# Side-chain replacements in an antibody Fv designed against a copper chaperone

The target was the cytochrome c oxidase copper chaperone of Dendrobium catenatum.

Target sequence: MPGTPAISQTALTTEPDSNPKPKKNICCACPETRKLRDECIIEHGESACTKWIEAHKQCLRAEGFNVL

Starting Fv, with heavy chain (HC) and light chain (LC) each numbered sequentially: VH: QVQLVQSGAEVKKPGASVKVSCKASGYTSPFEYYSWVRQAPGQGIEWMGWIIPLEDVINYAQKVQGRVTMTTDRSTSTAYMDLRSLRSDDTAVYYCARYVNVTTPGLPEEELKLVWGQGTTVTVSS VL: DVVMTQSPLSLPVTLGQPASISCRSSQSLVDSDGNIMLNWFQQRPGQSPRRLIYKASIRDSGVPDRFSGSGSGTDFTLKISRVEAEDVGFYYCMQDLYNPVTFGGGTKVEIK

All structures, and every verdict on whether binding rose, fell or held, were computed rather than measured.

## HC E55R and LC L97G

The candidate combining HC E55R and LC L97G ranked worse than the starting design, the initial reference. HC E55, in CDR-H2, had formed a salt bridge with target R37 and a hydrogen bond with target H56, while LC L97, in CDR-L3, lay against target K24. The candidate could not be placed reliably. Repulsion from target R37 was a plausible cause, although the glycine may have contributed.

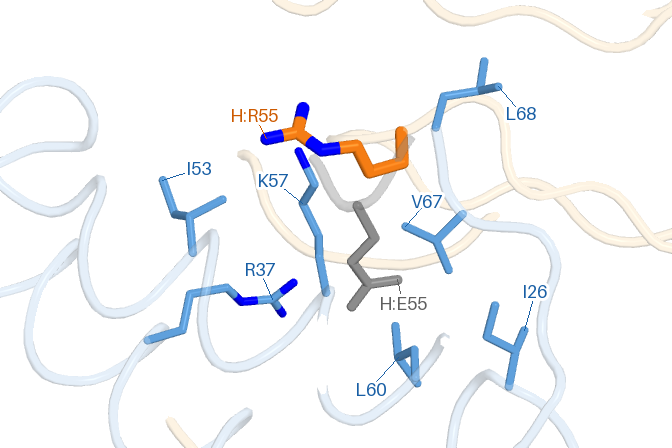
HC E55R near target R37, K57 and L60, with the old side chain gray, the new one orange and target residues blue. The close-ups each come from a single predicted structure, whose polar contacts are dashed; the description keeps to bonds found in a majority of the models.

## HC L54P and HC T104I

Predicted affinity fell with HC L54P and HC T104I. HC L54 had nestled among target helix residues R37, I41, E46 and I53, and HC T104, in CDR-H3, had touched target I42. No dependable binding mode emerged. Proline may have removed packing and distorted CDR-H2, but its effect was not isolated.

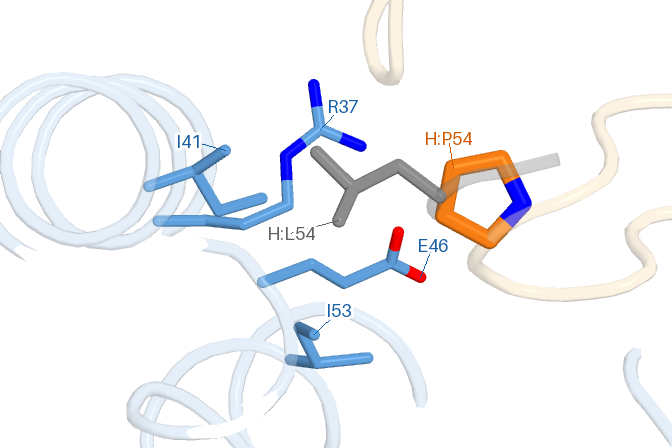
HC L54P with target R37, I41, E46 and I53.

## HC P30R

HC P30R ranked worse than the reference. The CDR-H1 proline had rested on target I41, and the candidate's position on the target was uncertain. A compact nonpolar ring probably suited that isoleucine better than a long, charged side chain.

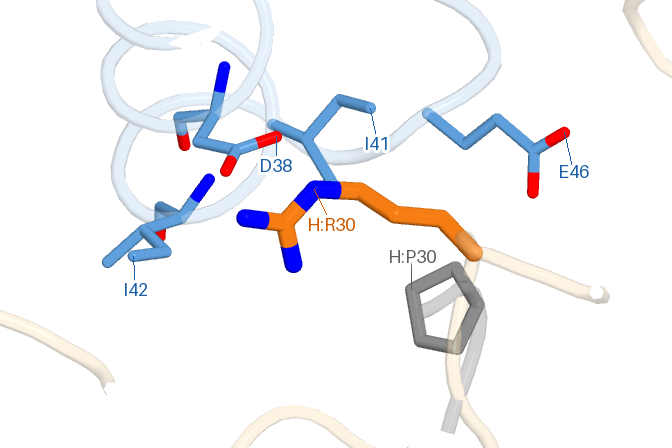
HC P30R, overlaid on the reference pose, with target D38, I41, I42 and E46.

## LC D96S

LC D96S left predicted affinity essentially unchanged and was not retained. Both residues hydrogen-bonded to target N25 through the CDR-L3 backbone, which suggested that the carboxylate was dispensable.

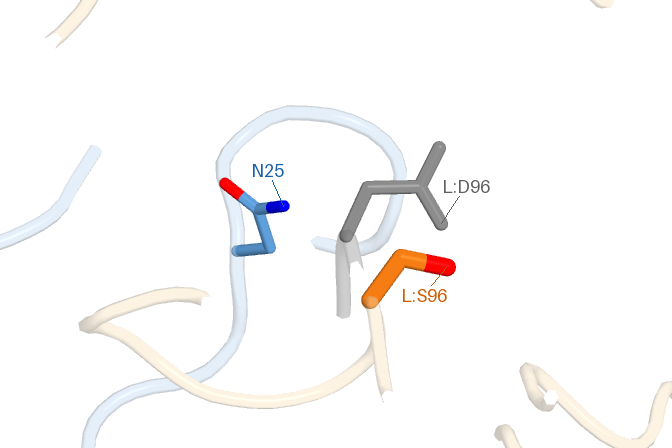
LC D96S beside target N25.

## LC L97R

With LC L97R, the candidate ranked better and became the reference. Leucine had packed against target K24 and shared a backbone hydrogen bond with target N25, whereas arginine only grazed the target loop from P22 to N25. Elsewhere, HC W50 gained contact with target I26, while CDR-H3 lost packing against target R34, D38 and I42. These contacts did not readily explain the improvement.

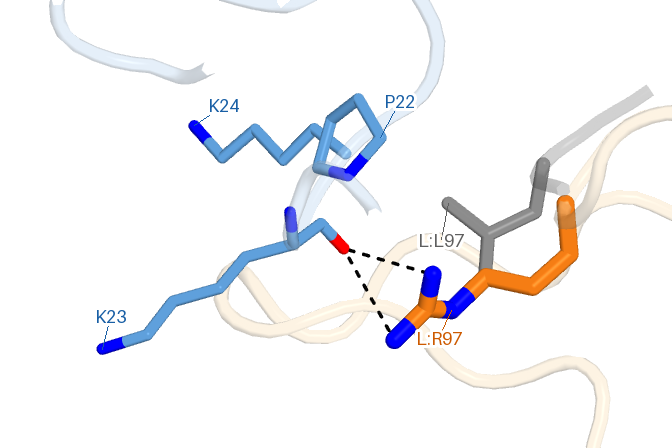
LC L97R near target P22, K23 and K24, with the previous binder overlaid on the new pose.

## HC T104V

HC T104V ranked about level with the reference and was set aside. Threonine had only brushed target I42, while valine packed against target D38, E39 and I42 in a shifted pose. HC V102 and HC T103 also recovered their packing, so broader CDR-H3 contact brought no evident benefit.

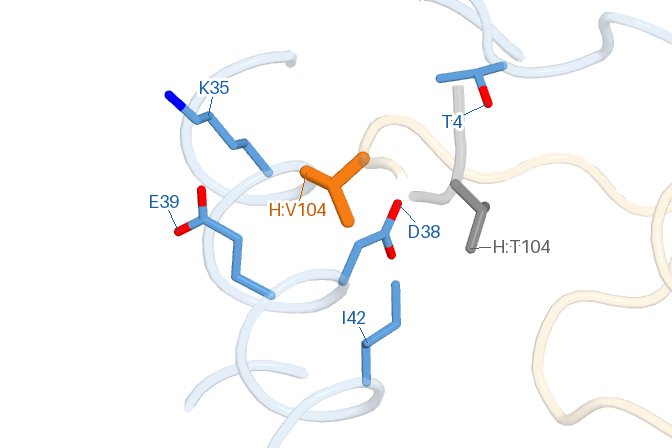
HC T104V near target D38, E39 and I42, with the previous binder overlaid on the new pose.

## HC I52A and HC V102T

Predicted affinity rose with HC I52A and HC V102T, and both were carried forward. Alanine gave up the CDR-H2 isoleucine's contact with target I26, which HC Y33 now touched. Neither valine nor threonine at HC 102 made persistent target contact. The smaller alanine may have let target I26 settle against the tyrosine, but neither replacement could be credited alone.

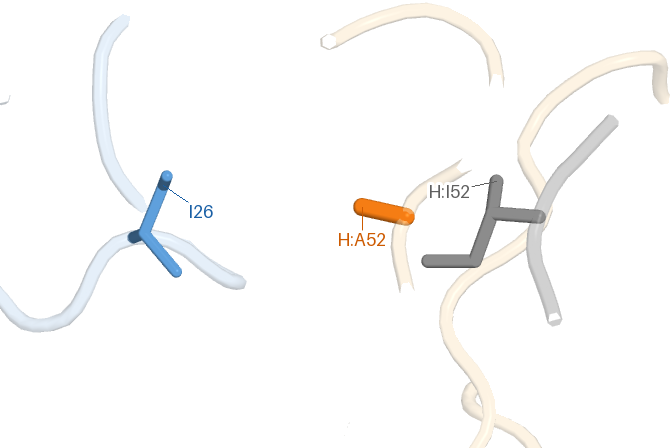
HC I52A beside target I26.

## HC N59I

The HC N59I candidate ranked better and became the reference. Neither residue at this CDR-H2 position engaged the target consistently, so direct contact did not account for the gain. An indirect effect on loop conformation was possible.

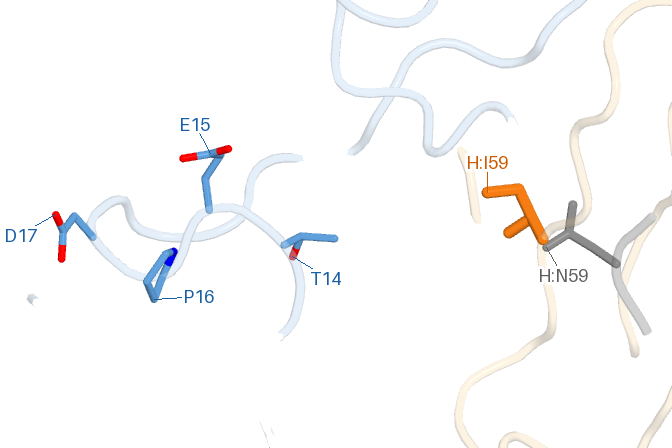
HC N59I with target T14, E15, P16 and D17.

## LC N99I

Predicted affinity held steady with LC N99I, which was not adopted. The CDR-L3 backbone kept its hydrogen bond with target K23, while asparagine's bond to the target K24 backbone gave way to packing against target K24 and N25. HC W50 and LC D31 also gained contacts with target N25 and C28, respectively. The added packing may have offset the lost bond.

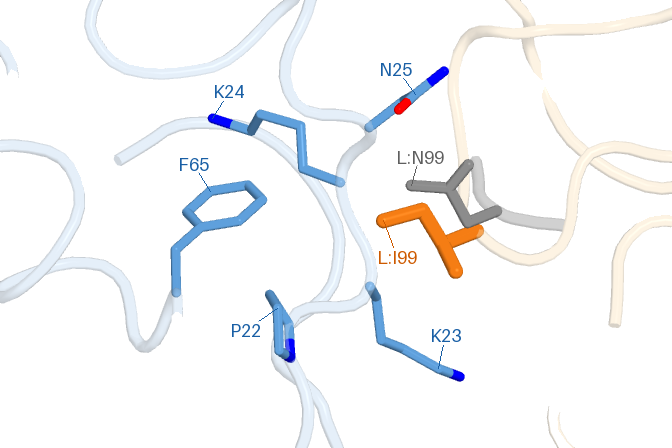
LC N99I with target P22 to N25 and F65.

## HC T102P and LC N99D

Together, HC T102P and LC N99D ranked worse. In the reference, HC T102 had come to hydrogen-bond with target D38; proline lost that bond, although HC T104 formed one instead. LC D99 kept the backbone bond with target K23 but exchanged its bond to target K24 for one to N25, which lost its bond with LC D96. Either a constrained CDR-H3 or the rearranged CDR-L3 bonding could have been responsible.

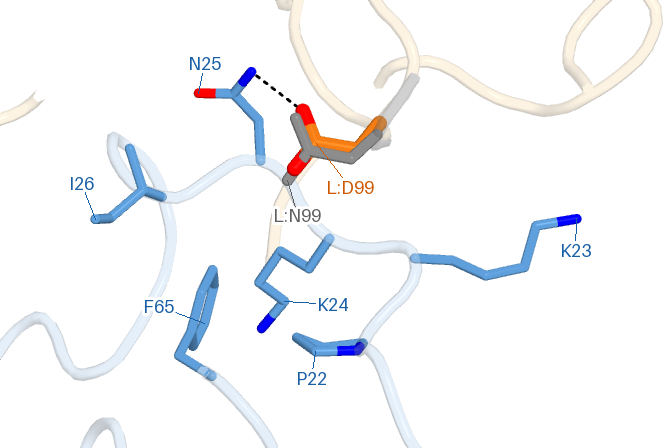
LC N99D with target P22 to I26 and F65.

## HC L107D

HC L107D made no appreciable difference to the ranking, and the reference stood. Neither residue at this CDR-H3 position had lasting target contact. The pose nevertheless shifted: HC F31 left target D38, I41 and I42 for target R34, while HC P30 picked up target D38 and I42, perhaps in compensation.

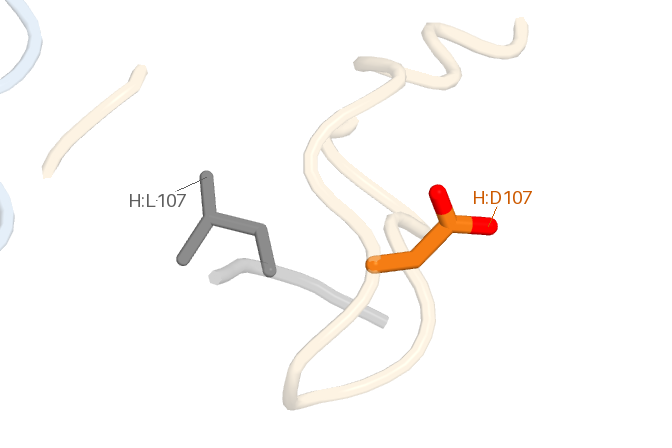
HC L107D, with the previous binder overlaid on the new pose and no target residue near enough to draw.

## HC Y33I

The HC Y33I candidate ranked alongside the reference and was not kept. The CDR-H1 tyrosine had packed against target I26, which isoleucine scarcely reached. New contacts may have balanced the loss, as HC W50 and LC N99 engaged target N25 and LC M37 met target C27.

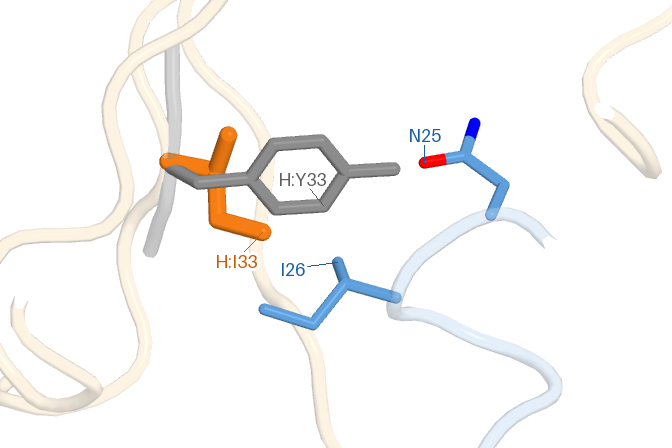
HC Y33I beside target N25 and I26.

## LC N99K

Predicted affinity fell sharply with LC N99K. The hydrogen bonds to the backbone of target K23 and K24 disappeared, and HC F31 moved from target D38, I41 and I42 to target R34. A similar move had been tolerated with HC L107D, which pointed to the local loss. Because uncharged isoleucine had been accepted here, repulsion from the target's lysines was a likely explanation.

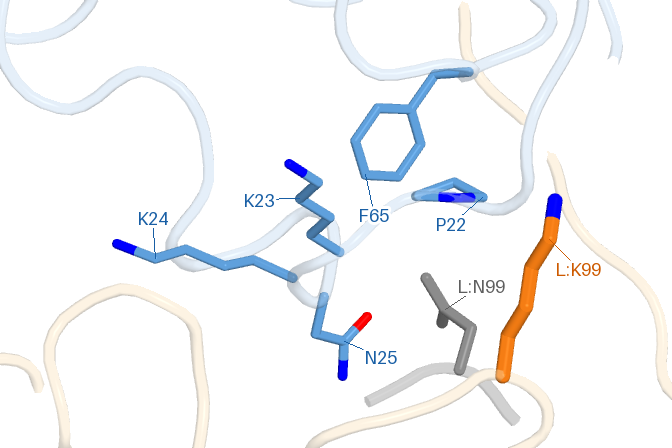
LC N99K with target P22 to N25 and F65.

## HC L54F and LC D96N

The pairing of HC L54F and LC D96N ranked far worse. Phenylalanine touched the same target residues as leucine, but the pose shifted and HC D56 lost its packing against target K57. LC N96 lost the backbone hydrogen bond to target N25. The earlier tolerance of serine at LC 96 made crowding by the aromatic ring a reasonable suspicion, though an effect of asparagine was not excluded.

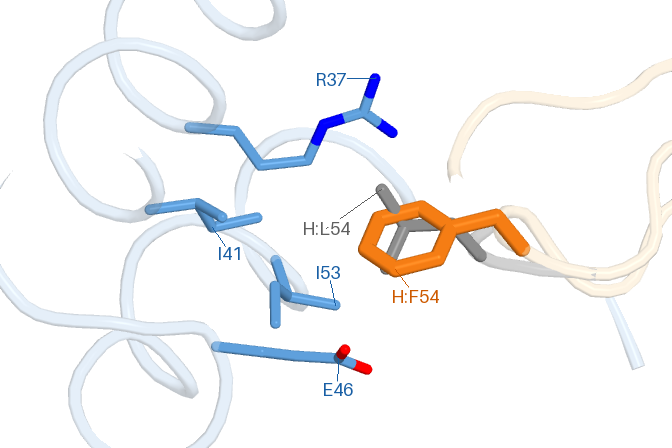
HC L54F among target R37, I41, E46 and I53.

## HC E55Y

HC E55Y caused a large fall in predicted affinity. In the reference, glutamate had paired with target R37 and lain against target I26 and L60. The tyrosine candidate yielded no trustworthy complex. Loss of the salt bridge, possibly compounded by added bulk, fitted both this result and that of the candidate containing HC E55R.

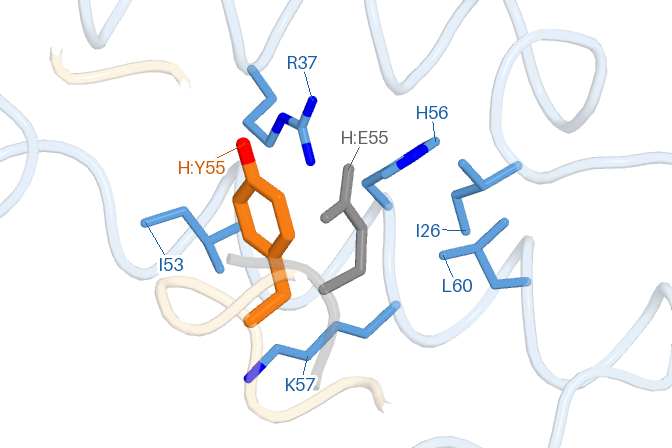
HC E55Y, overlaid on the reference pose, with target I26, R37, H56 and L60.

## LC Y98K

The ranking stayed about the same with LC Y98K, which was not retained. The CDR-L3 tyrosine had rested against target P22, whereas lysine only skimmed target N25, and HC W50 gained a hydrogen bond to that asparagine. The ring's contact therefore appeared either minor or replaceable.

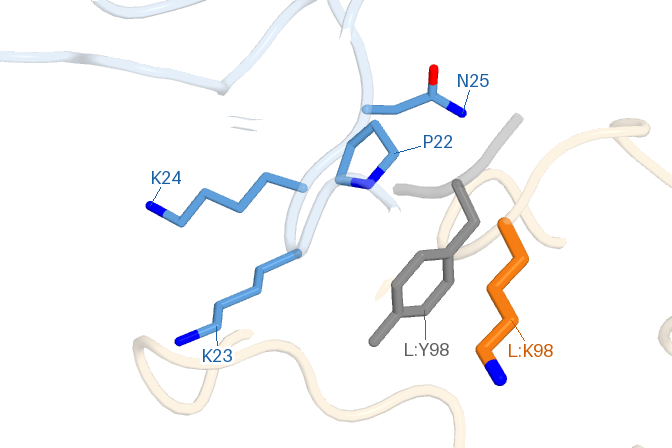
LC Y98K with target P22 to N25.

## The resulting design and the target's preferences

The best design carried HC I52A, HC N59I, HC V102T and LC L97R. It ranked far better than the starting design, and its interface was modelled with confidence.

Its sequence was: VH: QVQLVQSGAEVKKPGASVKVSCKASGYTSPFEYYSWVRQAPGQGIEWMGWIAPLEDVIIYAQKVQGRVTMTTDRSTSTAYMDLRSLRSDDTAVYYCARYVNTTTPGLPEEELKLVWGQGTTVTVSS VL: DVVMTQSPLSLPVTLGQPASISCRSSQSLVDSDGNIMLNWFQQRPGQSPRRLIYKASIRDSGVPDRFSGSGSGTDFTLKISRVEAEDVGFYYCMQDRYNPVTFGGGTKVEIK

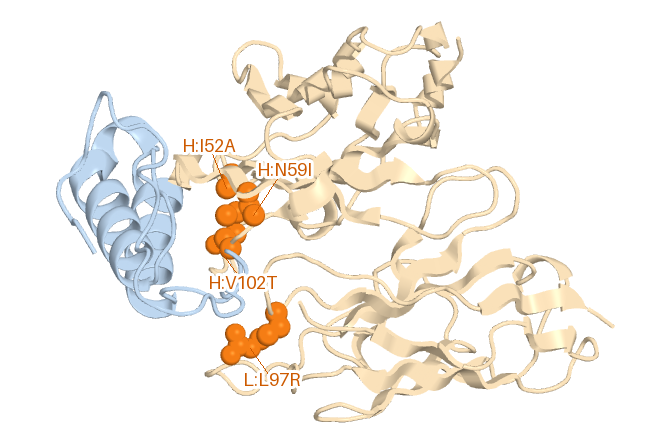
The whole final complex, with the target pale blue, the binder pale orange and side chains that differ from the start as orange spheres.

On the target's helices, the predictions favored an acidic residue at HC 55 opposite target R37 and, less certainly, a medium-sized aliphatic residue at HC 54. Proline was preferred to arginine at HC 30. In the final model, HC F31 covered target I41 and I42, while HC D56 and framework HC R74 formed salt bridges with target K57 and E46, respectively. The hydrophobic HC W50, V57 and I58 met a target patch comprising I26, F65, V67 and L68. These supporting positions were never varied.

Along the target's lysine-rich loop, the predictions favored backbone hydrogen bonds from CDR-L3 and an uncharged residue at LC 99. Positive charge was position-dependent, being favored as arginine at LC 97 and tolerated as lysine at LC 98. The gains came from new side chains with little direct contact, and extra packing alone did not raise predicted affinity.

The predictions argued most strongly against lysine at LC 99 and tyrosine at HC 55. Arginine at HC 55, proline or phenylalanine at HC 54 and proline at HC 102 also appeared unfavorable, but only on the evidence of paired replacements.